The target is a cell wall galactomannoprotein from Akanthomyces, or possibly one domain of it.

Target sequence: MRFNFRAIALSIGAAACLIHAVEASAATDAMTNIKDMIGDLDSVISKWNGKPLGSIIIAAKSQKIKKQVDKTTQIFQDMGKRTILDERELITAAAGALKNLGQATATLLQAKDQFFKLPMGSAIVFGILKALESSANKMTKQIVSGAPFGLEAEEKAMQSQVAEVFKKTLASFE

Starting minibinder: MDSIPEIIEELKEFIRMVRKELKEEKDEDDDDDDDDDIDDILKIIRMLQPFIRILKRKPDDPPDPKELFVEFFFRRF

Co-folded model of the target and the binder:
Amino acid sequence: MRFNFRAIALSIGAAACLIHAVEASAATDAMTNIKDMIGDLDSVISKWNGKPLGSIIIAAKSQKIKKQVDKTTQIFQDMGKRTILDERELITAAAGALKNLGQATATLLQAKDQFFKLPMGSAIVFGILKALESSANKMTKQIVSGAPFGLEAEEKAMQSQVAEVFKKTLASFE
Amino acid sequence: MDSIPEIIEELKEFIRMVRKELKEEKDEDDDDDDDDDIDDILKIIRMLQPFIRILKRKPDDPPDPKELFVEFFFRRF
Repeated sequence: MRFNFRAIALSIGAAACLIHAVEASAATDAMTNIKDMIGDLDSVISKWNGKPLGSIIIAAKSQKIKKQVDKTTQIFQDMGKRTILDERELITAAAGALKNLGQATATLLQAKDQFFKLPMGSAIVFGILKALESSANKMTKQIVSGAPFGLEAEEKAMQSQVAEVFKKTLASFE
Repeated sequence: MDSIPEIIEELKEFIRMVRKELKEEKDEDDDDDDDDDIDDILKIIRMLQPFIRILKRKPDDPPDPKELFVEFFFRRF
């Protein structure tokens, strides 16, 4: 009985296509989750009464976002180079996450005086921003490194916008 | 001009205020059953106490007490 190497290769190719489709869907779902978690953080900061317990809740939710961003970075590492077909839903989700990031950082800036009145308040807000900046920049770098041909400039522009939001926000808390 | 003794005092005051607020929230009979958030809060409080002990053993002039707090806080969680 001969091994059918063509049938084995086709089965491996079909499995690779399924694995790739699952990874692309997982990347989009993870980015959508990041978008939603940032929106929730924005809501929590907006409703914060300035008391110390709320500042811990904000920090804890920020850490959950950081963990999700780090997991999402790993998904992009595992995907490697992506195709344009992988990107349409992903770019929409990433744009939504960036929009929510802009809103949440604006809301955080509006709460600056509330943080600075607390013991350790400046350390808490700096900790939140520096931790998220580090993870977000690692994720956007990984996204750009696997960008499909034709989308490199768009993904670099989004990377620059994320970096600029953190840079401006941190400067405003100095 | 944050010195290690000043940061330790701020941490102790912060922990005291959080514990008082958490106790007051329970006394108000709040129906919010988000136990995951409470567990996260308690974990953070438990990690701040060892951090205070680490700070007490440091020299008077560490590289940046706020940066040490940030690294400790977010690296442990």

Every structure and outcome here was computed, so all that is said about binding is prediction and not measurement.

Round 1 changed Glu21 to Ala in the binder's first helix, and the result was inferior by the score. Glu21 had rested against the target's Lys51 and Leu53 and hydrogen-bonded to the Leu53 backbone. With alanine, the binder could not be placed reliably. A methyl group has neither the reach nor the hydrogen-bonding ability of glutamate, which suggests that Glu21 helped anchor this helix.

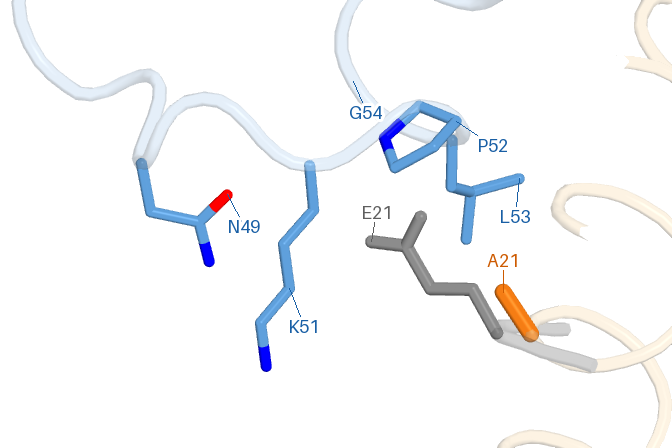
Glu21 to Ala near the target's Lys51 and Leu53, with the old side chain gray, the new one orange and target residues blue. Throughout, dashed lines are the polar contacts of just the one model drawn; the text goes by what most predictions agree on, which may be fewer bonds.

Round 2 combined Glu13 to Val, Met17 to Phe and Glu25 to Arg, and scored about level with the starting design. Val13 lost glutamate's contact with the target's Pro119. Phe17 kept the target's Pro52 but also let go of Pro119, while Arg25 lay against the target's Leu53 as glutamate had. These first-helix positions seemed tolerant, although gains and losses may have cancelled. The starting design remained the current lead.

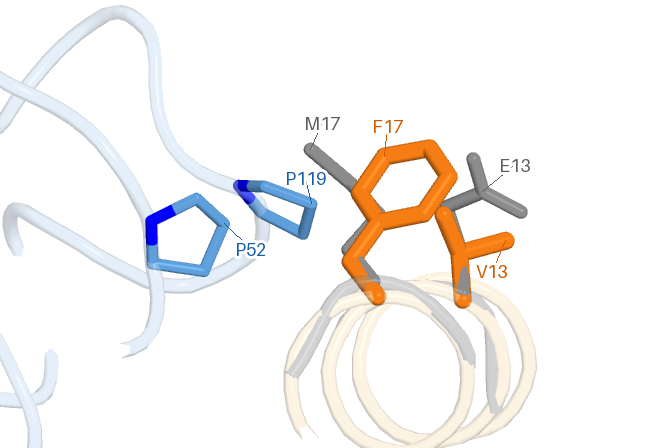
Met17 to Phe and Glu13 to Val, with the target's Pro52 and Pro119.

In round 3, Phe14 to Tyr was favored by the calculation. This first-helix ring had sat among the target's Pro52, Ile56, Pro119 and Ile124. Tyrosine kept those contacts and added a hydrogen bond to the target's Ser55. The site apparently suited a ring that could cover nonpolar surface while offering a hydroxyl to a polar neighbor. Some third-helix contacts also shifted, and the variant became the current lead.

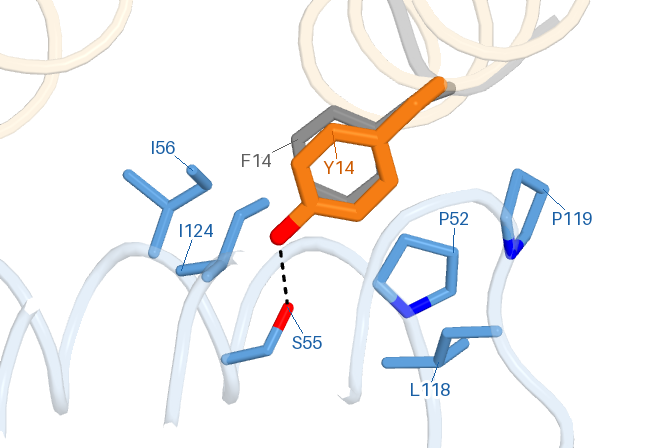
Phe14 to Tyr among the target's Pro52, Ser55, Ile56, Pro119 and Ile124.

Round 4 made the substitutions Leu11 to Val, Met47 to Phe, Phe69 to Leu and Phe77 to Leu, and was far inferior by the score. No dependable complex emerged. In the current lead, Leu11 and Phe69 both touched the target's Met120, and Met47 only grazed its Gln63. Phe77, at the binder's tail, covered a broad patch including the target's Ala59, Gln63, Ile128 and Ala131. Leucine might have covered that patch poorly, but no single substitution could be blamed.

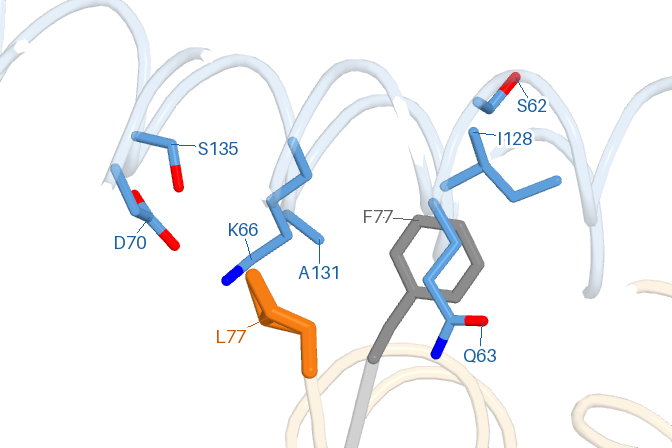
Phe77 to Leu laid onto the earlier pose, near the target's Gln63, Ile128 and Ala131.

Round 5 tried Met17 to Phe, Val18 to Lys, Glu21 to Asp and Ile41 to Met, a set the calculation strongly disfavored. The binder's position became uncertain. The original residues had gathered around the target's Pro52, Leu53 and Ile56, with Ile41 reaching in from the second helix. Lysine would have brought charge to this nonpolar patch, and the shorter aspartate may have missed the backbone hydrogen bond. Phe17 was a weaker suspect, having been tolerated in round 2.

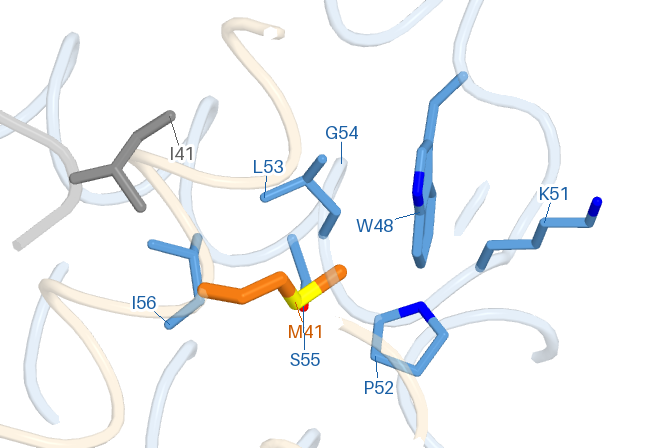
Ile41 to Met laid onto the earlier pose, near the target's Pro52, Leu53 and Ile56.

Ile44 to Leu, the only substitution in round 6, proved inferior by the score. From the second helix, Ile44 had fitted against the target's Ile56, Ala59 and Ala60, whereas the leucine variant had no reliable placement. The two side chains have the same size but branch at different carbons, so shape probably mattered here as well as hydrophobicity.

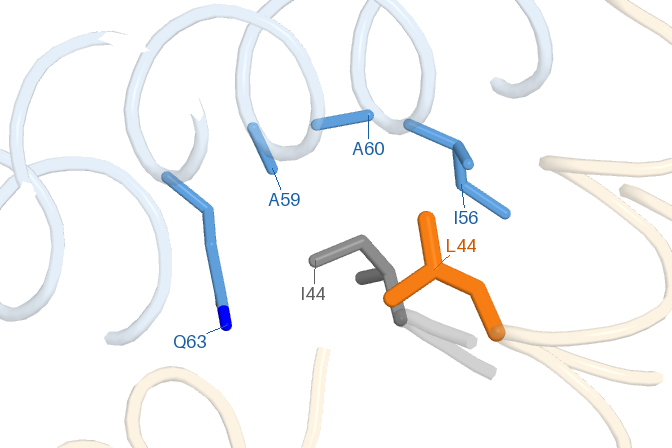
Ile44 to Leu beside the target's Ile56, Ala59, Ala60 and Gln63.

Round 7 brought together Met17 to Val, Val18 to Phe, Leu22 to Glu and Asp40 to Trp, and the calculation disfavored it heavily. It yielded no trustworthy binding arrangement. Met17, Val18 and Leu22 had lined the target's surface around Pro52 and Leu53, and Asp40 had formed a salt bridge with the target's Lys64. Tryptophan could not keep that charge pair. Crowding by Phe18, or the charge of Glu22 beside a leucine, may also have contributed.

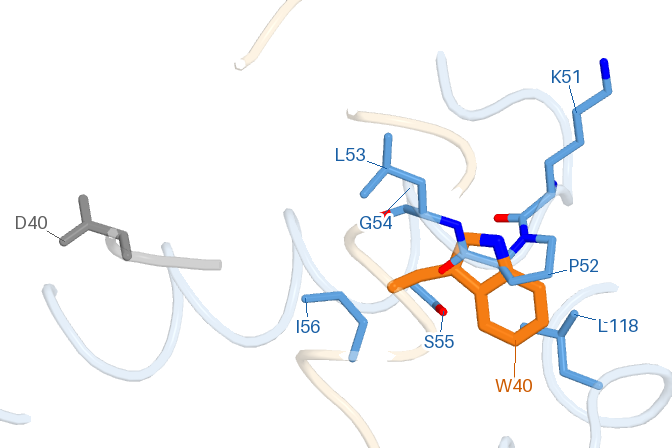
Asp40 to Trp laid onto the earlier pose, with the target's Lys51 through Ile56 and Leu118.

In round 8, Glu21 to Ile, Val70 to Ile and Phe74 to Tyr together were far inferior by the score. Again the prediction did not settle on a complex. In the third helix, Val70 had touched the target's Ala123 and Phe126, and Phe74 its Lys130, Ala131 and Ser134. Isoleucine could not make the side-chain hydrogen bond of Glu21, which echoed round 1, though the other substitutions may have shared the cost.

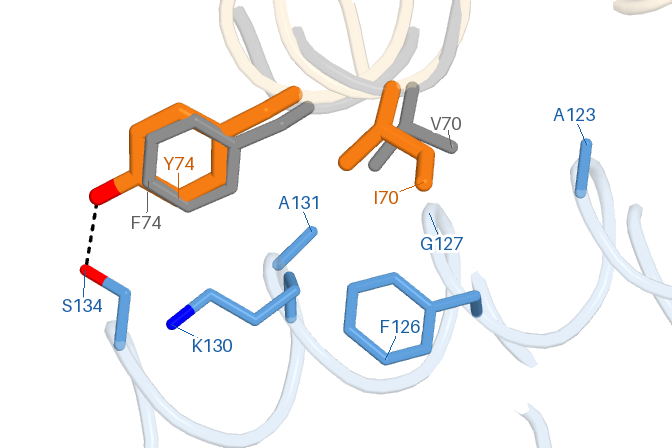
Phe74 to Tyr and Val70 to Ile along the target's Ala123, Phe126, Lys130 and Ala131.

Round 9 tested Gln49 to Glu, Val70 to Ile and Phe73 to Ile, and was disfavored by the calculation. Binder position 49 had no consistent partner before or after. Ile70 met the target's Gly127 in place of Ala123 and Phe126. Where Phe73 had lain against the target's Gly127 and Ile128, Ile73 made only a backbone hydrogen bond to its Gln63. Phe74 and Phe77 also lost contacts, suggesting that the third helix had slipped.

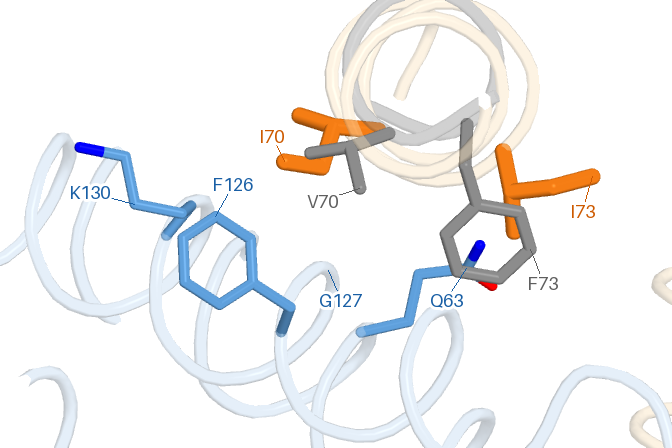
Val70 to Ile and Phe73 to Ile near the target's Gln63, Phe126 and Gly127, with the old binder laid onto the new pose.

Round 10 took Phe73 to Ile alone, which was inferior by the score. Isoleucine held no lasting contact with the target. The binder's Val70 lost the target's Phe126, and Phe74 traded the target's Lys130 and Ser134 for Ile128. With these neighbors, the smaller side chain apparently could not reach the surface that the ring had covered.

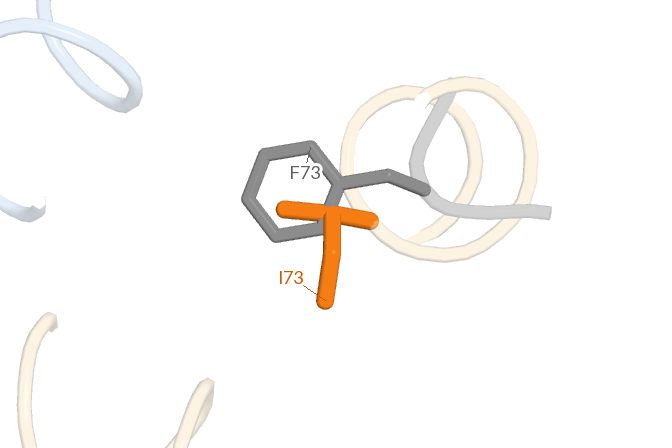
Phe73 to Ile, with the old binder laid onto the new pose and no target residue close enough to draw.

For round 11, the substitutions were Met17 to Gln, Lys20 to Ala, Val70 to Ile and Phe73 to Ile, and the calculation disfavored them. Gln17 kept the target's Pro52 and added Pro119, while binder position 20 stayed out of the interface. Ile70 touched the target's Phe126 and Gly127, but Ile73 only brushed its Gln63. Phe74 moved onto the target's Gly127 and Ile128, so the third helix again seemed displaced. The round 3 design remained the current lead.

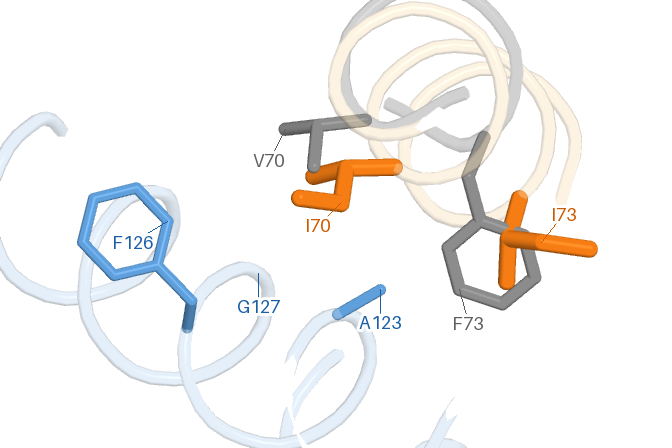
Val70 to Ile and Phe73 to Ile near the target's Ala123, Phe126 and Gly127, with the old binder laid onto the new pose.

Round 12 joined Ile7 to Val, Phe69 to Leu, Phe73 to Ile and Phe74 to Ala, and was far superior by the score. Val7 kept the target's Met120, and Leu69 kept Met120 and Ala123 while giving up Ile124. Ile73 now nestled against the target's Ile124, Gly127 and Ile128, and Ala74 only skimmed the surface.

Glycine and alanine leave a shallow face on this target helix, and shedding several bulky rings may have let the binder's third helix seat there better. That would explain why Ile73 had fared poorly while Phe69 and Phe74 remained, although the gain could be credited only to the whole set. All four substitutions passed into the current lead.

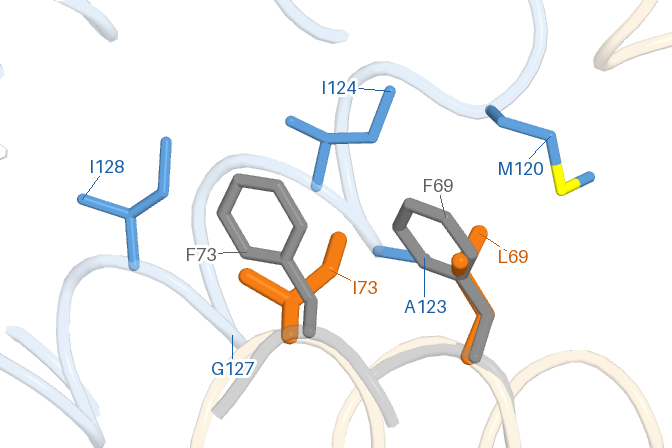
Phe73 to Ile and Phe69 to Leu against the target's Met120, Ala123, Ile124, Gly127 and Ile128.

Tyr14 to Glu, in round 13, was strongly disfavored by the calculation. Tyrosine had hydrogen-bonded to the target's Ser55 and touched its Ile56, Leu118, Pro119 and Ile124. Glutamate reached only the target's Pro52. A new salt bridge from the binder's Asp37 to the target's Lys64 did not compensate. Read with round 3, this suggested that a polar group helped at position 14 when carried on a ring that filled the nonpolar site.

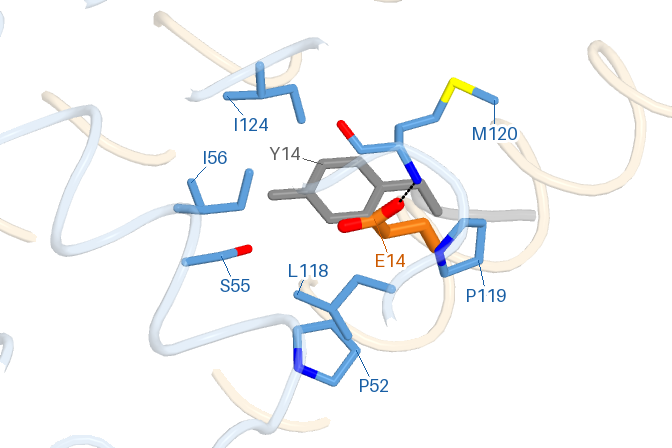
Tyr14 to Glu among the target's Pro52, Ser55, Ile56, Leu118 and Ile124.

Round 14 introduced Ile41 to Leu, Ile44 to Leu and Lys66 to Glu, and came out far inferior by the score. No credible placement was found. The isoleucines had covered the target's helix from Leu53 to Gln63, and the binder's Lys66 had lain along the target's Met120 and Ala123. Leu44 had already been disfavored alone, and reshaping position 41 or reversing the charge at 66 may have added to the loss.

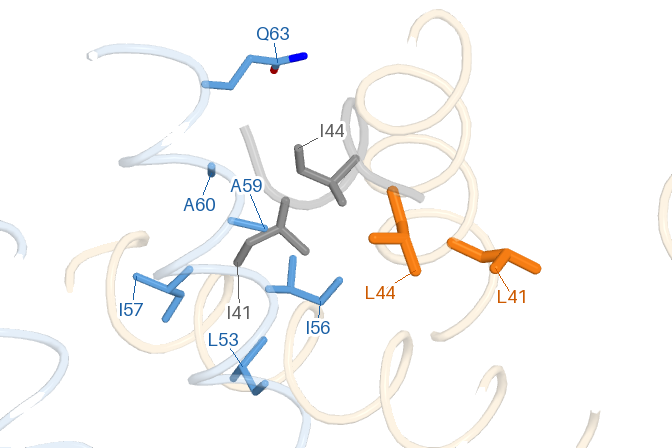
Ile44 to Leu and Ile41 to Leu laid onto the earlier pose, near the target's Leu53, Ile56, Ile57 and Ala60.

In round 15, Ile4 to Ala, Glu10 to Lys and Val70 to Ile were favored by the calculation. Binder position 4 remained clear of the target. Lys10 kept the target's Met120 and added Pro119, perhaps through its long hydrocarbon stem. Ile70 touched the target's Ala123 and Phe126, just as valine had. These small contact changes did not reveal which substitution helped. The variant became the current lead.

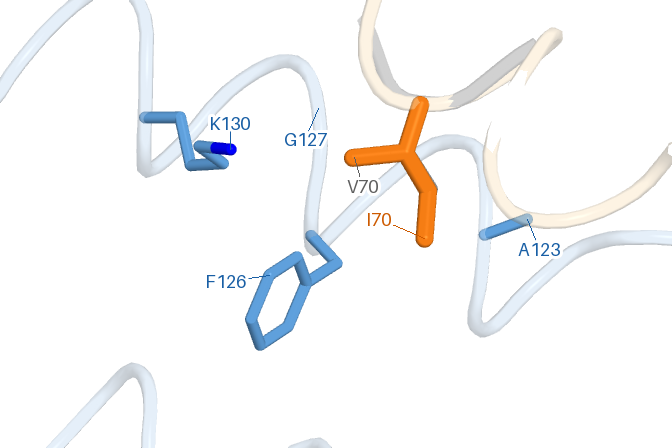
Val70 to Ile beside the target's Ala123, Phe126 and Gly127.

Round 16 applied Leu11 to Phe, Val18 to Ala, Leu69 to Ile and Ile70 to Val, and the calculation disfavored it by a wide margin. Phe11 left the target's Met120 for Pro119 and Ile124, and Ala18 kept the target's Pro52 but lost Ile56. Ile69 added the target's Ile124, while Val70 kept the same partners. Lys10, Tyr14 and Met17 all lost contacts, so the trouble plausibly lay in the first helix, where Phe11 may have intruded on Tyr14's site.

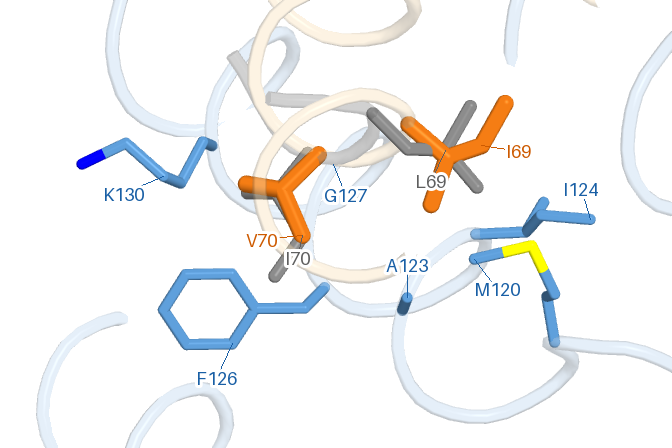
Ile70 to Val and Leu69 to Ile near the target's Met120, Ala123, Ile124 and Phe126.

The best design overall came from round 15. It was far superior to the start by the score and had a confidently predicted interface. It carried Ile4 to Ala, Ile7 to Val, Glu10 to Lys, Phe14 to Tyr, Phe69 to Leu, Val70 to Ile, Phe73 to Ile and Phe74 to Ala.

Final sequence: MDSAPEVIEKLKEYIRMVRKELKEEKDEDDDDDDDDDIDDILKIIRMLQPFIRILKRKPDDPPDPKELLIEFIARRF

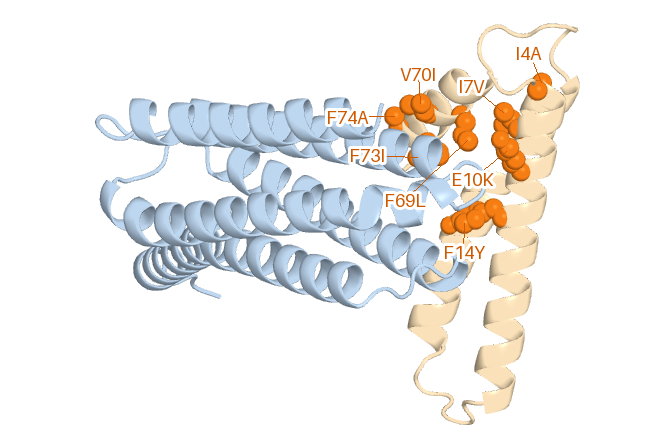
The final complex, with the target pale blue, the binder pale orange and side chains that differ from the start as orange spheres.

Overall, the predictions favored close nonpolar contact secured by a few polar bonds. On the binder's first helix, they preferred tyrosine at 14, filling the site between the target's Ile56 and Ile124 and bonding to its Ser55, and glutamate at 21, reaching the target's Leu53 backbone. Val7, Leu11 and Val18 supplied aliphatic cover for the target's Met120, Pro52 and Ile56. On the second helix, isoleucine was preferred at 44, with Ile41 alongside and Asp40 paired with the target's Lys64.

Along the target's surface from Met120 to Ile128, the predictions favored the binder's Leu69, Ile70, Ile73 and Ala74 as a group, flanked by Lys66 and the ring of Phe77. The clearest things to avoid were glutamate at 14, alanine at 21, leucine at 44, and isoleucine at 73 while its neighbors stayed bulky. Charge at 18 or 22, a ring at 11 and loss of Asp40 or Phe77 were also suspect, though each was tested only alongside other substitutions.